# Designing a Minibinder Against a Shewanella Transcriptional Regulator

A tryptophan sits amid the binding site on this target, flanked by phenylalanine, methionine and other hydrophobic side chains, with acidic residues nearby. The target is a two-component transcriptional regulator of the winged helix family from Shewanella, possibly just one domain of it.

Target sequence: MKNILFIEHTLSDKSDVGRQLNEQGYSIHRVNNAFDALIQMETLQLEAILLDFSVPKMESFWLLVARQSRTPIIVLAESNSELERINALELGADDYLTRPINIRELQLRLNVLHRRCQAPINDDVNDSIGFDDTSYTISFADKSLVLTQTEYRLFKYLFDRQGEVVTKEELQLRVLHKELGRFDRNLDMHISNTRRKLVKRNLPRELINTVRGQGYSFSF

Starting 63-residue minibinder: NESDEEDKRNARFIERGYIKALASGKLTPEMIKELEEAEKKFPNPKVRRVLRLLIRFLKIFLQ

The predicted pose of the binder on its target:
């Protein structure tokens, strides 16, 4: 049984995403706030989490930022605002979809996000870490680690520049597509979240290093 | 059981108060220290873990 946690402030009968997923073999668990959602994440083995932005913004933020589960979160929204989409992804959402929701597309996105990274082997001499752009999964030391989209982009960007200090300004502009300052705290949170996930899998947190006053670097 | 549900209700009440304080700009470092002490007193380990996540979240925005 594929378990989905669906977080929405009020029930909506218009699209009935939950019913359509249930017809496809998913078991839908519903909550209406971040605290109960986080409790359920401790209780259930979840395939994915659907976060409807009808949930108040502060509740949505604290859920997106605070979670430590590798369970993917897809945000469902009524708006196709580029800024809202970028903000949701930067705060930790793995994907962002606007209504009306195509259930077949949602299933495909769920399958990609749930699938563990194949141990992608780079044919070059530097294939110590495998990257899967479709599942946001890294493979290292015979272990796979699923990251959020933002964590994955930051990790890969730093890895591609290993041995170099990458400034916060560069990470904000090139990876997060934001001007420095507005989201400086979010960048540090994404790095911190990535380090915690590394430690949880018994991988070295020192792969990502903080260079105070300058930025971050990647090194073995 | 009814003890676990009481823990969840109490923690949920605390969580709502702290999120409201954060949203209104009234959150202080002393309030976070109080939450840290309160978290240790909850018997349900799932509730304690969620409260630790809340503490981490609040510290990021208060710094």
């Amino acid at each position: 049984m594929k378990n989905i946690l669906f977080i929405e402030h009020t029930l909506s009968d218009k699209s009935d995403v939950g019913r359509q997923l249930n017809e496809q073999g998913y078991s839908i668990h519903r909550v209406n706030n971040a605290f109960d959602a986080l409790i359920q994440m401790e209780t259930l083995q979840l395939e994915a989490i659907l976060l409807d932005f009808s949930v108040p913004k502060m509740e949505s933020f604290w859920l997106l930022v605070a979670r430590q589960s590798r369970t993917p979160i897809i945000v469902l929204a009524e708006s196709n605002s580029e800024l809202e989409r970028i903000n949701a992804l930067e705060l930790g959402a793995d994907d962002y979809l606007t209504r009306p929701i195509n259930i077949r597309e949602l299933q495909l996105r769920l399958n990609v996000l749930h699938r563990r990274c194949q141990a992608p082997i780079n044919d070059d001499v530097n294939d110590s870490i495998g990257f899967d752009d479709t599942s946001y999964t890294i493979s290292f030391a015979d272990k796979s680690l699923v990251l959020t989209q933002t964590e994955y982009r930051l990790f890969k960007y730093l890895f591609d520049r290993q041995g170099e200090v990458v400034t916060k300004e560069e990470l904000q502009l090139r990876v997060l597509h934001k001007e420095l300052g507005r989201f400086d705290r979010n960048l540090d949170m994404h790095i911190s979240n990535t380090r915690r996930k590394l430690v949880k899998r018994n991988l070295p947190r020192e792969l990502i290093n903080t260079v105070r006053g300058q930025g971050y670097s990647f090194s073995f | 059981n009814e003890s676990d549900e009481e823990d969840k209700r109490n923690a949920r009440f605390i969580e709502r108060g702290y999120i409201k304080a954060l949203a209104s700009g009234k959150l202080t470092p002393e309030m976070i220290k109080e939450l840290e002490e309160a978290e240790k007193k909850f018997p349900n380990p799932k509730v304690r873990r969620v409260l630790r996540l809340l503490i981490r979240f609040l510290k990021i925005f208060l710094q």

The binder meets the target through its first and third helices. Each variant is made from the best design so far and compared with it. All structures and outcomes here are computed, not measured.

## Variant 1

Q: Would Q63K be considered an affinity-maturing change?

A: No, predicted affinity stays flat. The binder's last residue lies in a loop, where neither glutamine nor lysine keeps a lasting contact with the target. The added charge appears to have no partner, and the starting design is kept.

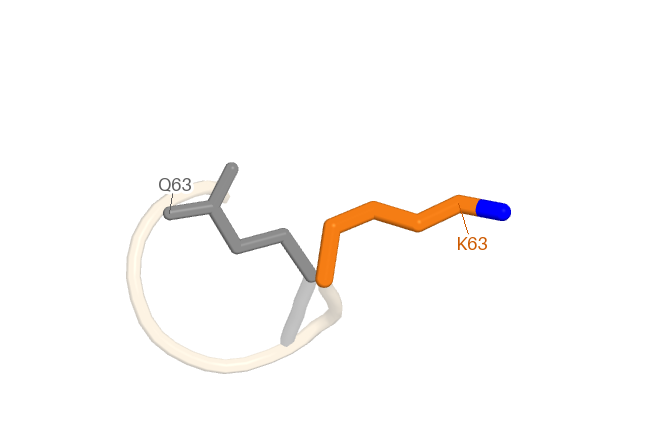
Q63K, with the old side chain gray and the new one orange; target residues, blue in other close-ups, are too distant to be drawn. Each close-up shows one of several predicted models, with close polar atoms joined by dashes; a bond that most other predictions lack is treated as absent in the text.

## Variant 2

Q: What does I60Y do to binding?

A: It leaves predicted binding about the same. Neither isoleucine nor tyrosine at this helix 3 position engages the target consistently. The binder's neighboring Phe61 gains a contact with the target's own Phe61, without evident benefit, so the substitution is dropped.

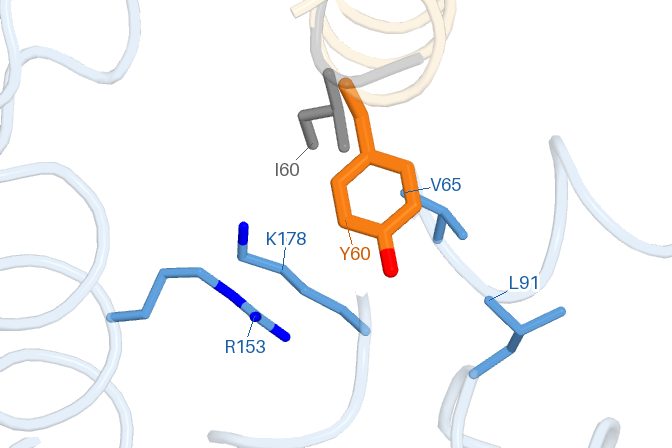
I60Y, shown with target residues Val65, Leu91, Arg153 and Lys178.

## Variant 3

Q: If the best design so far acquires K46R+R56D+I60F, which way does binding move?

A: Downward, by prediction. In helix 3, binder Lys46 rests against target Glu42 and hydrogen-bonds to Thr43. Arginine instead forms a salt bridge with Glu42 and reaches target Phe35 and Ile39. Binder positions 56 and 60 have no stable contacts before or after.

The binder also shifts, breaking the salt bridge between its Arg12 and target Glu59. The loss cannot be assigned to one substitution, and none is kept.

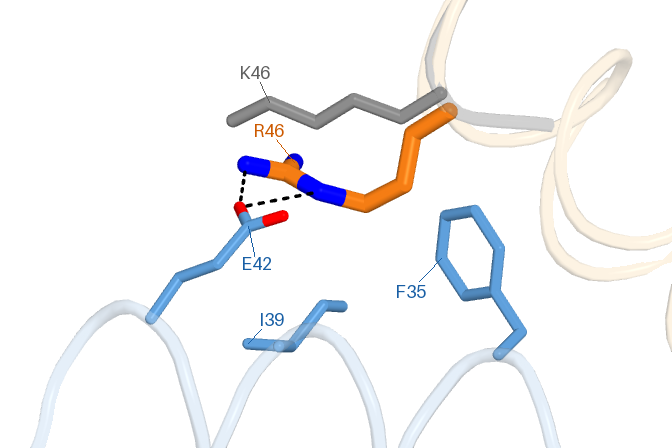
K46R, shown with target residues Phe35, Ile39 and Glu42.

## Variant 4

Q: Does I19F+L54I+R56Y mature affinity?

A: No, it is predicted to erode affinity. In helix 1, binder Ile19 touches target Met58 and Trp62, and phenylalanine adds target Phe61. In helix 3, Leu54 lies against Trp62, whereas isoleucine meets target Ala34, Phe35 and Leu38. Position 56 stays unengaged.

Binder Glu15 also loses its hydrogen bond to Trp62. A disturbed fit around the tryptophan may outweigh the added contacts.

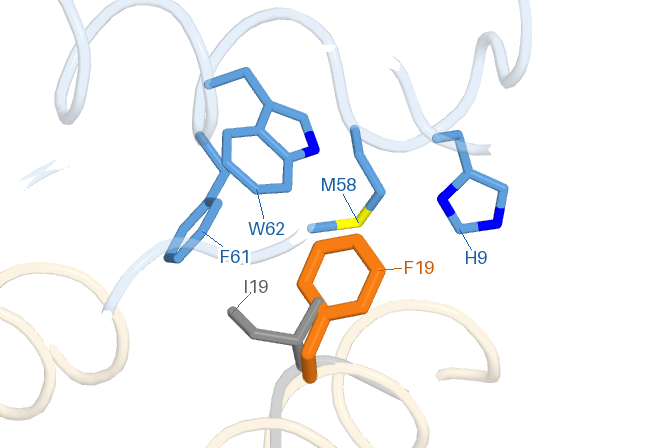
I19F, shown with target residues His9, Met58, Phe61 and Trp62.

## Variant 5

Q: How does R56E affect binding?

A: It impairs modelled binding. Binder Arg56, in helix 3, has no persistent target contact, and glutamate only grazes target Leu64. Yet the binder moves, and its Arg12 switches salt-bridge partners from target Glu59 to Asp36. The local contacts do not explain why this charge reversal is costly.

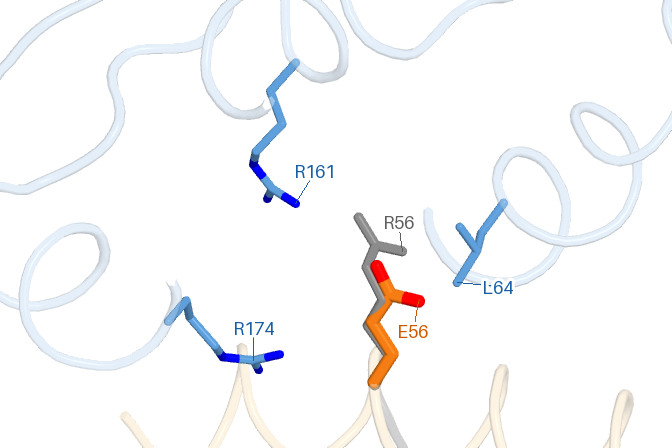
R56E, shown with target residues Leu64, Arg161 and Arg174.

## Variant 6

Q: In which direction would F57R move binding?

A: Sharply downward, according to the prediction. Binder Phe57, in helix 3, nestles among target Met58, Trp62 and Val65. Arginine still touches Trp62 and hydrogen-bonds to the Val65 backbone, but gives up Met58. The binder shifts and its Arg12 loses the salt bridge to target Glu59. A flexible, charged side chain is probably a poor replacement for a ring on this hydrophobic patch.

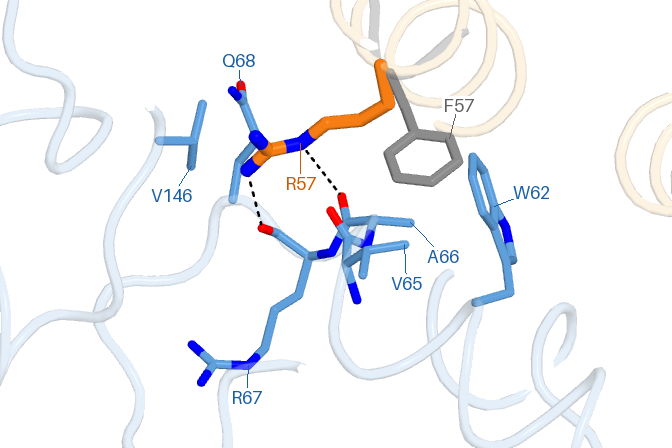
F57R, shown with target residues including Trp62, Val65 and Ala66.

## Variant 7

Q: Would K46I+L53E+R56D count as affinity maturation?

A: No, expected affinity falls steeply, and no reliable bound arrangement emerges. Isoleucine cannot make the hydrogen bond from binder Lys46 to target Thr43, and glutamate puts a charge where binder Leu53 lies against target Ala66 and Gln68. All three substitutions make helix 3 more negative, which may suit it poorly to the area around target Glu42.

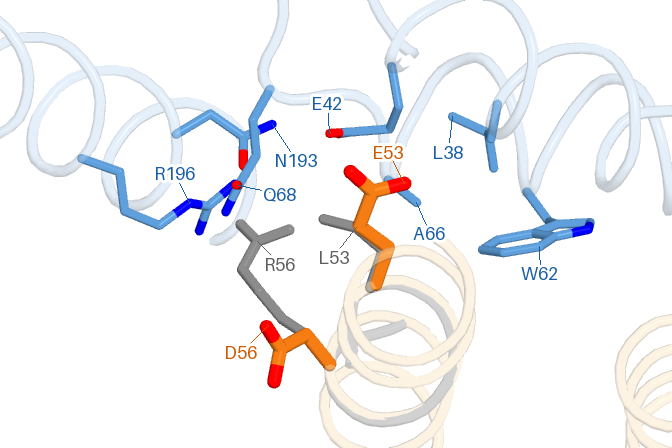
L53E and R56D laid onto the earlier pose, with target residues including Glu42, Trp62, Ala66 and Gln68.

## Variant 8

Q: What does E15W+R49P+L53I do to binding?

A: It severely impairs predicted binding, leaving the binder's placement uncertain. Tryptophan adds bulk where binder Glu15 meets target Phe35 and Trp62. Proline removes the salt bridge from binder Arg49 to target Glu42 and may distort helix 3, while isoleucine reshapes the side chain facing target Ala66. Any of these could contribute.

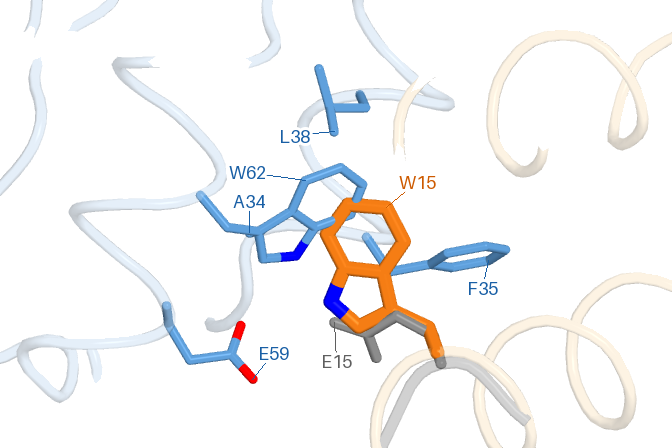
E15W laid onto the earlier pose, with target residues including Phe35, Glu59 and Trp62.

## Variant 9

Q: Suppose the best design so far gains K46Y. Where does binding go?

A: It is expected to go down. Tyrosine still lies against target Glu42, but the hydrogen bond to target Thr43 disappears and the binder repositions. Losing a positive charge beside Glu42 is a plausible cause.

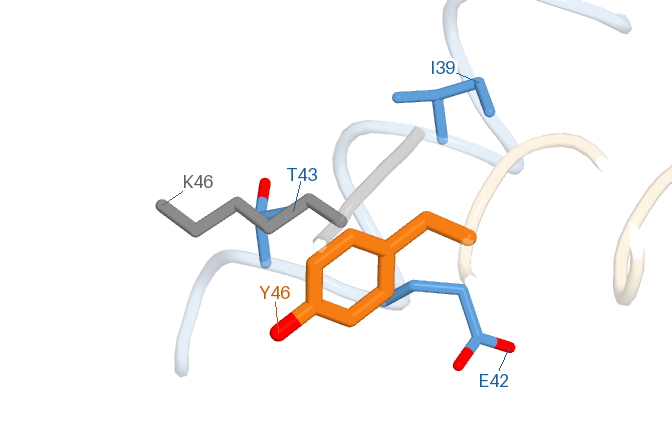
K46Y, shown with target residues Ile39, Glu42 and Thr43.

## Variant 10

Q: Is I19F+V50M+F57K an affinity-maturing change?

A: No, it greatly erodes computed affinity, and the complex cannot be modelled with confidence. Binder Ile19 and Val50, both in hydrophobic contacts, grow larger, while Phe57 trades its ring for a charge. That last substitution echoes F57R, though its share of the loss is not isolated.

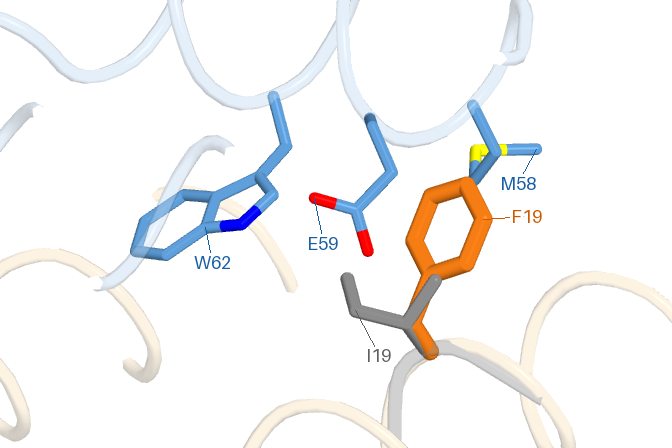
I19F laid onto the earlier pose, with target residues Met58, Glu59 and Trp62.

## Variant 11

Q: What effect does L53F have on binding?

A: It weakens predicted binding. Leucine and phenylalanine at this helix 3 position both contact target Ala66 and Gln68, so the contacts offer no explanation. The larger, stiffer ring may simply fit less well.

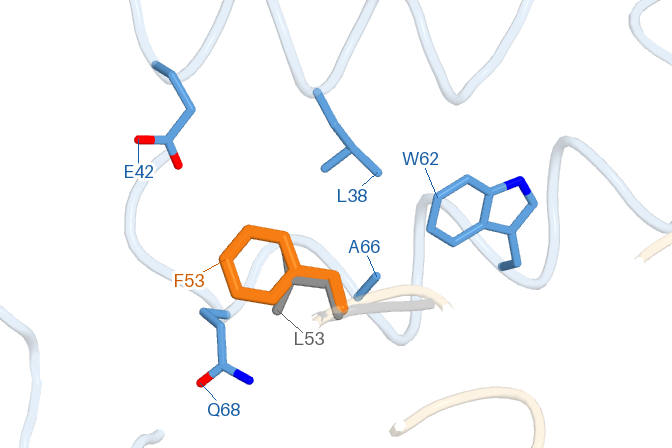
L53F, shown with target residues including Trp62, Ala66 and Gln68.

## Variant 12

Q: Which way would binding move with V50S+L54Y+R56Y?

A: Far downward in the prediction, with no dependable binding geometry. Binder Val50 sits against target Phe35, Leu38 and Ile39, and binder Leu54 against Trp62. Serine and tyrosine would bring hydroxyl groups and different shapes into this nonpolar area, a likely penalty. Replacing Arg56 may also contribute.

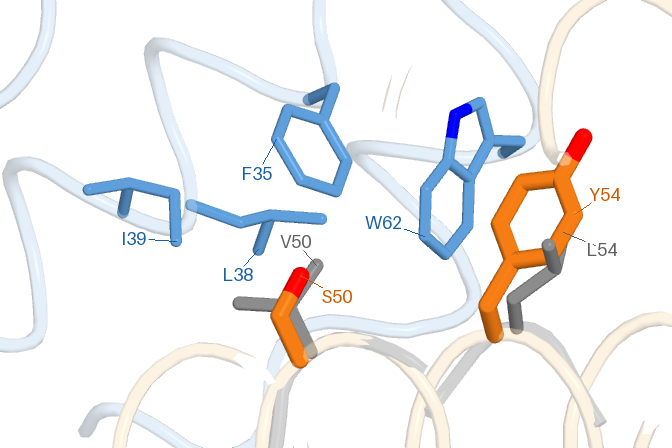
V50S and L54Y laid onto the earlier pose, with target residues Phe35, Leu38, Ile39 and Trp62.

## Variant 13

Q: Would E15R be considered an affinity-maturing change?

A: Yes, predicted affinity rises greatly. In helix 1, binder Glu15 hydrogen-bonds to target Trp62 but sits close to the like charge of target Glu59. Arginine gives up that hydrogen bond and forms a salt bridge with Glu59, while still touching target Phe35 and Trp62 and adding Asn33. Binder Arg12 moves its own salt bridge from Glu59 to target Asp36.

The gain probably comes from turning repulsion into attraction and giving each acid its own arginine. This variant replaces the starting design as the best design so far.

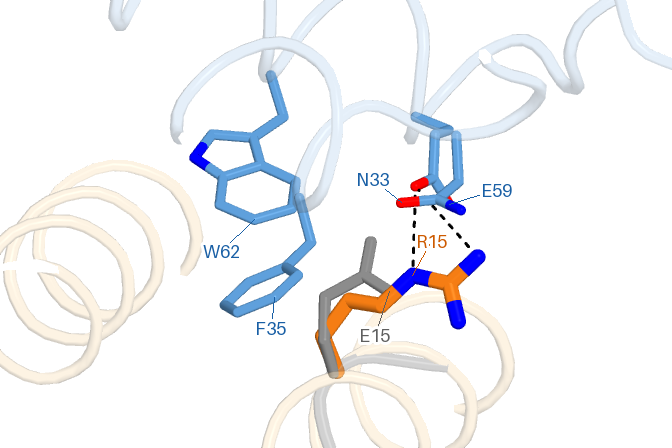
E15R, shown with target residues Asn33, Phe35, Glu59 and Trp62.

## Variant 14

Q: What does I19S+V47A+I60V do to binding?

A: It badly impairs modelled binding, and the binder finds no convincing position. All three side chains shrink: Ile19 against target Met58 and Trp62, Val47 against target Phe35, and Ile60, which only brushes target Val65. Lost hydrophobic packing is the likely reason, and the substitutions are discarded.

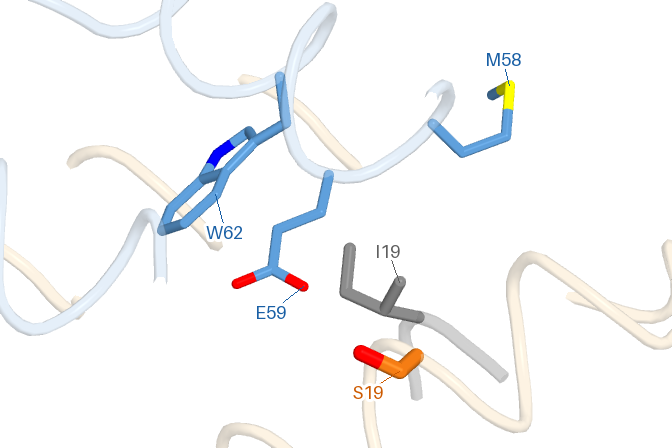
I19S, shown with target residues Met58, Glu59 and Trp62.

## Variant 15

Q: If the best design so far acquires V50A, which way does binding move?

A: Steeply downward, by prediction. Binder Val50 now touches target Phe35, Leu38, Ile39 and Trp62, linking both sides of the site. With alanine, no trustworthy complex is obtained. Removing just two methyl groups probably leaves a gap in the center of the interface, so valine stays.

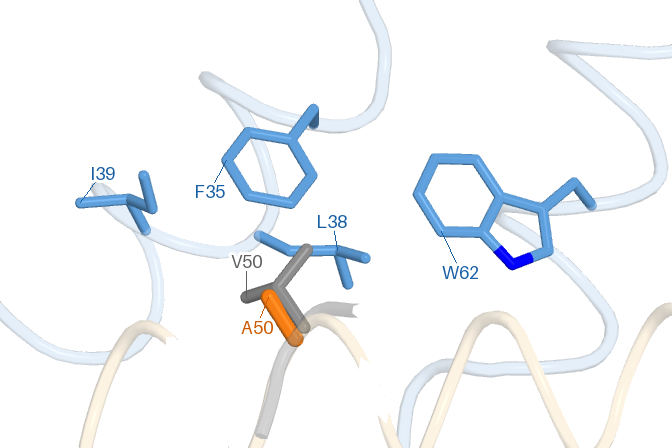
V50A, shown with target residues Phe35, Leu38, Ile39 and Trp62.

## Variant 16

Q: Does A11G+A23E+R52N mature affinity?

A: Yes, computed affinity improves. In helix 1, glycine at 11 keeps only a trace of alanine's contact with target Phe35, while Glu23 lies against target Met58, which alanine scarcely reaches. Position 52, in helix 3, stays out of contact.

Binder Leu51 now meets Phe35 and binder Phe61 meets Met58, although Lys8 leaves Phe35 and Leu53 leaves target Gln68. Closer hydrophobic packing may explain the gain, but no single substitution can be credited. All three are carried forward.

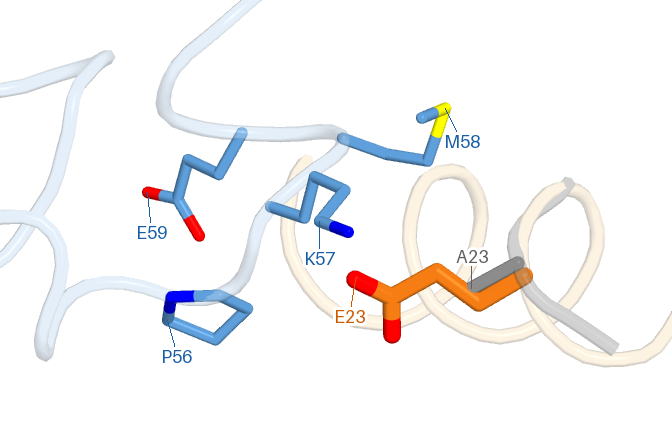
A23E, shown with target residues Pro56, Lys57, Met58 and Glu59.

## Variant 17

Q: What does K46R alone do to binding?

A: It leaves predicted binding essentially unchanged. Arginine trades lysine's hydrogen bond to target Thr43 for a salt bridge with Glu42, and rests against Ile39 and Thr43. Either positive side chain seems to serve here, and lysine is retained.

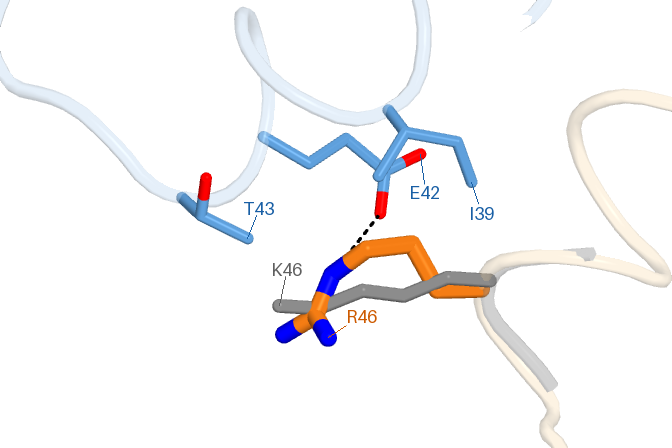
K46R, shown with target residues Ile39, Glu42 and Thr43.

## What this target wants from a binder

The best design overall carries A11G+E15R+A23E+R52N. Its interface is confidently modelled, and it is predicted to bind far better than the starting design.

Final sequence: NESDEEDKRNGRFIRRGYIKALESGKLTPEMIKELEEAEKKFPNPKVRRVLNLLIRFLKIFLQ

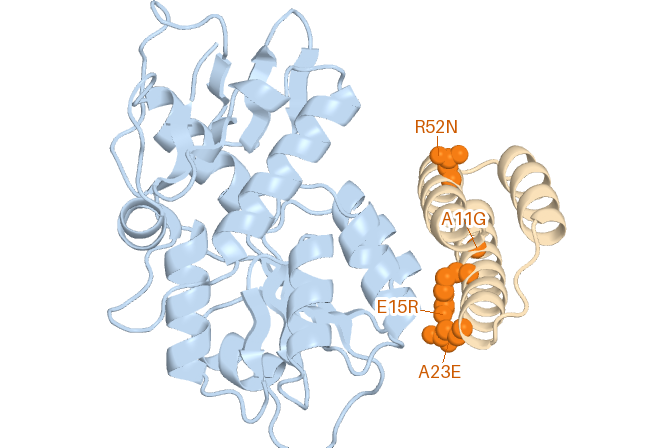
The final complex, with the target pale blue, the binder pale orange and the side chains that differ from the start as orange spheres.

The predictions favor a closely fitted hydrophobic center. Binder Val50 spans target Phe35, Leu38, Ile39 and Trp62, and the ring of binder Phe57 covers target Met58, Phe61, Trp62 and Val65. The binder's Ile19, Leu22, Val47, Leu51, Leu53 and Leu54 supply the surrounding aliphatic packing.

Around that center, the predictions favor positive side chains facing the target's acids: binder Arg15 with Glu59, Arg12 with Asp36, and Arg49 plus lysine or arginine at 46 with Glu42.

They disfavor an acid at binder position 15, a smaller residue at 50, a positive charge at 57, and the aromatic rings tried at 46 and 53. They also argue against reversing the charge of Arg56, even though it has little direct contact with the target.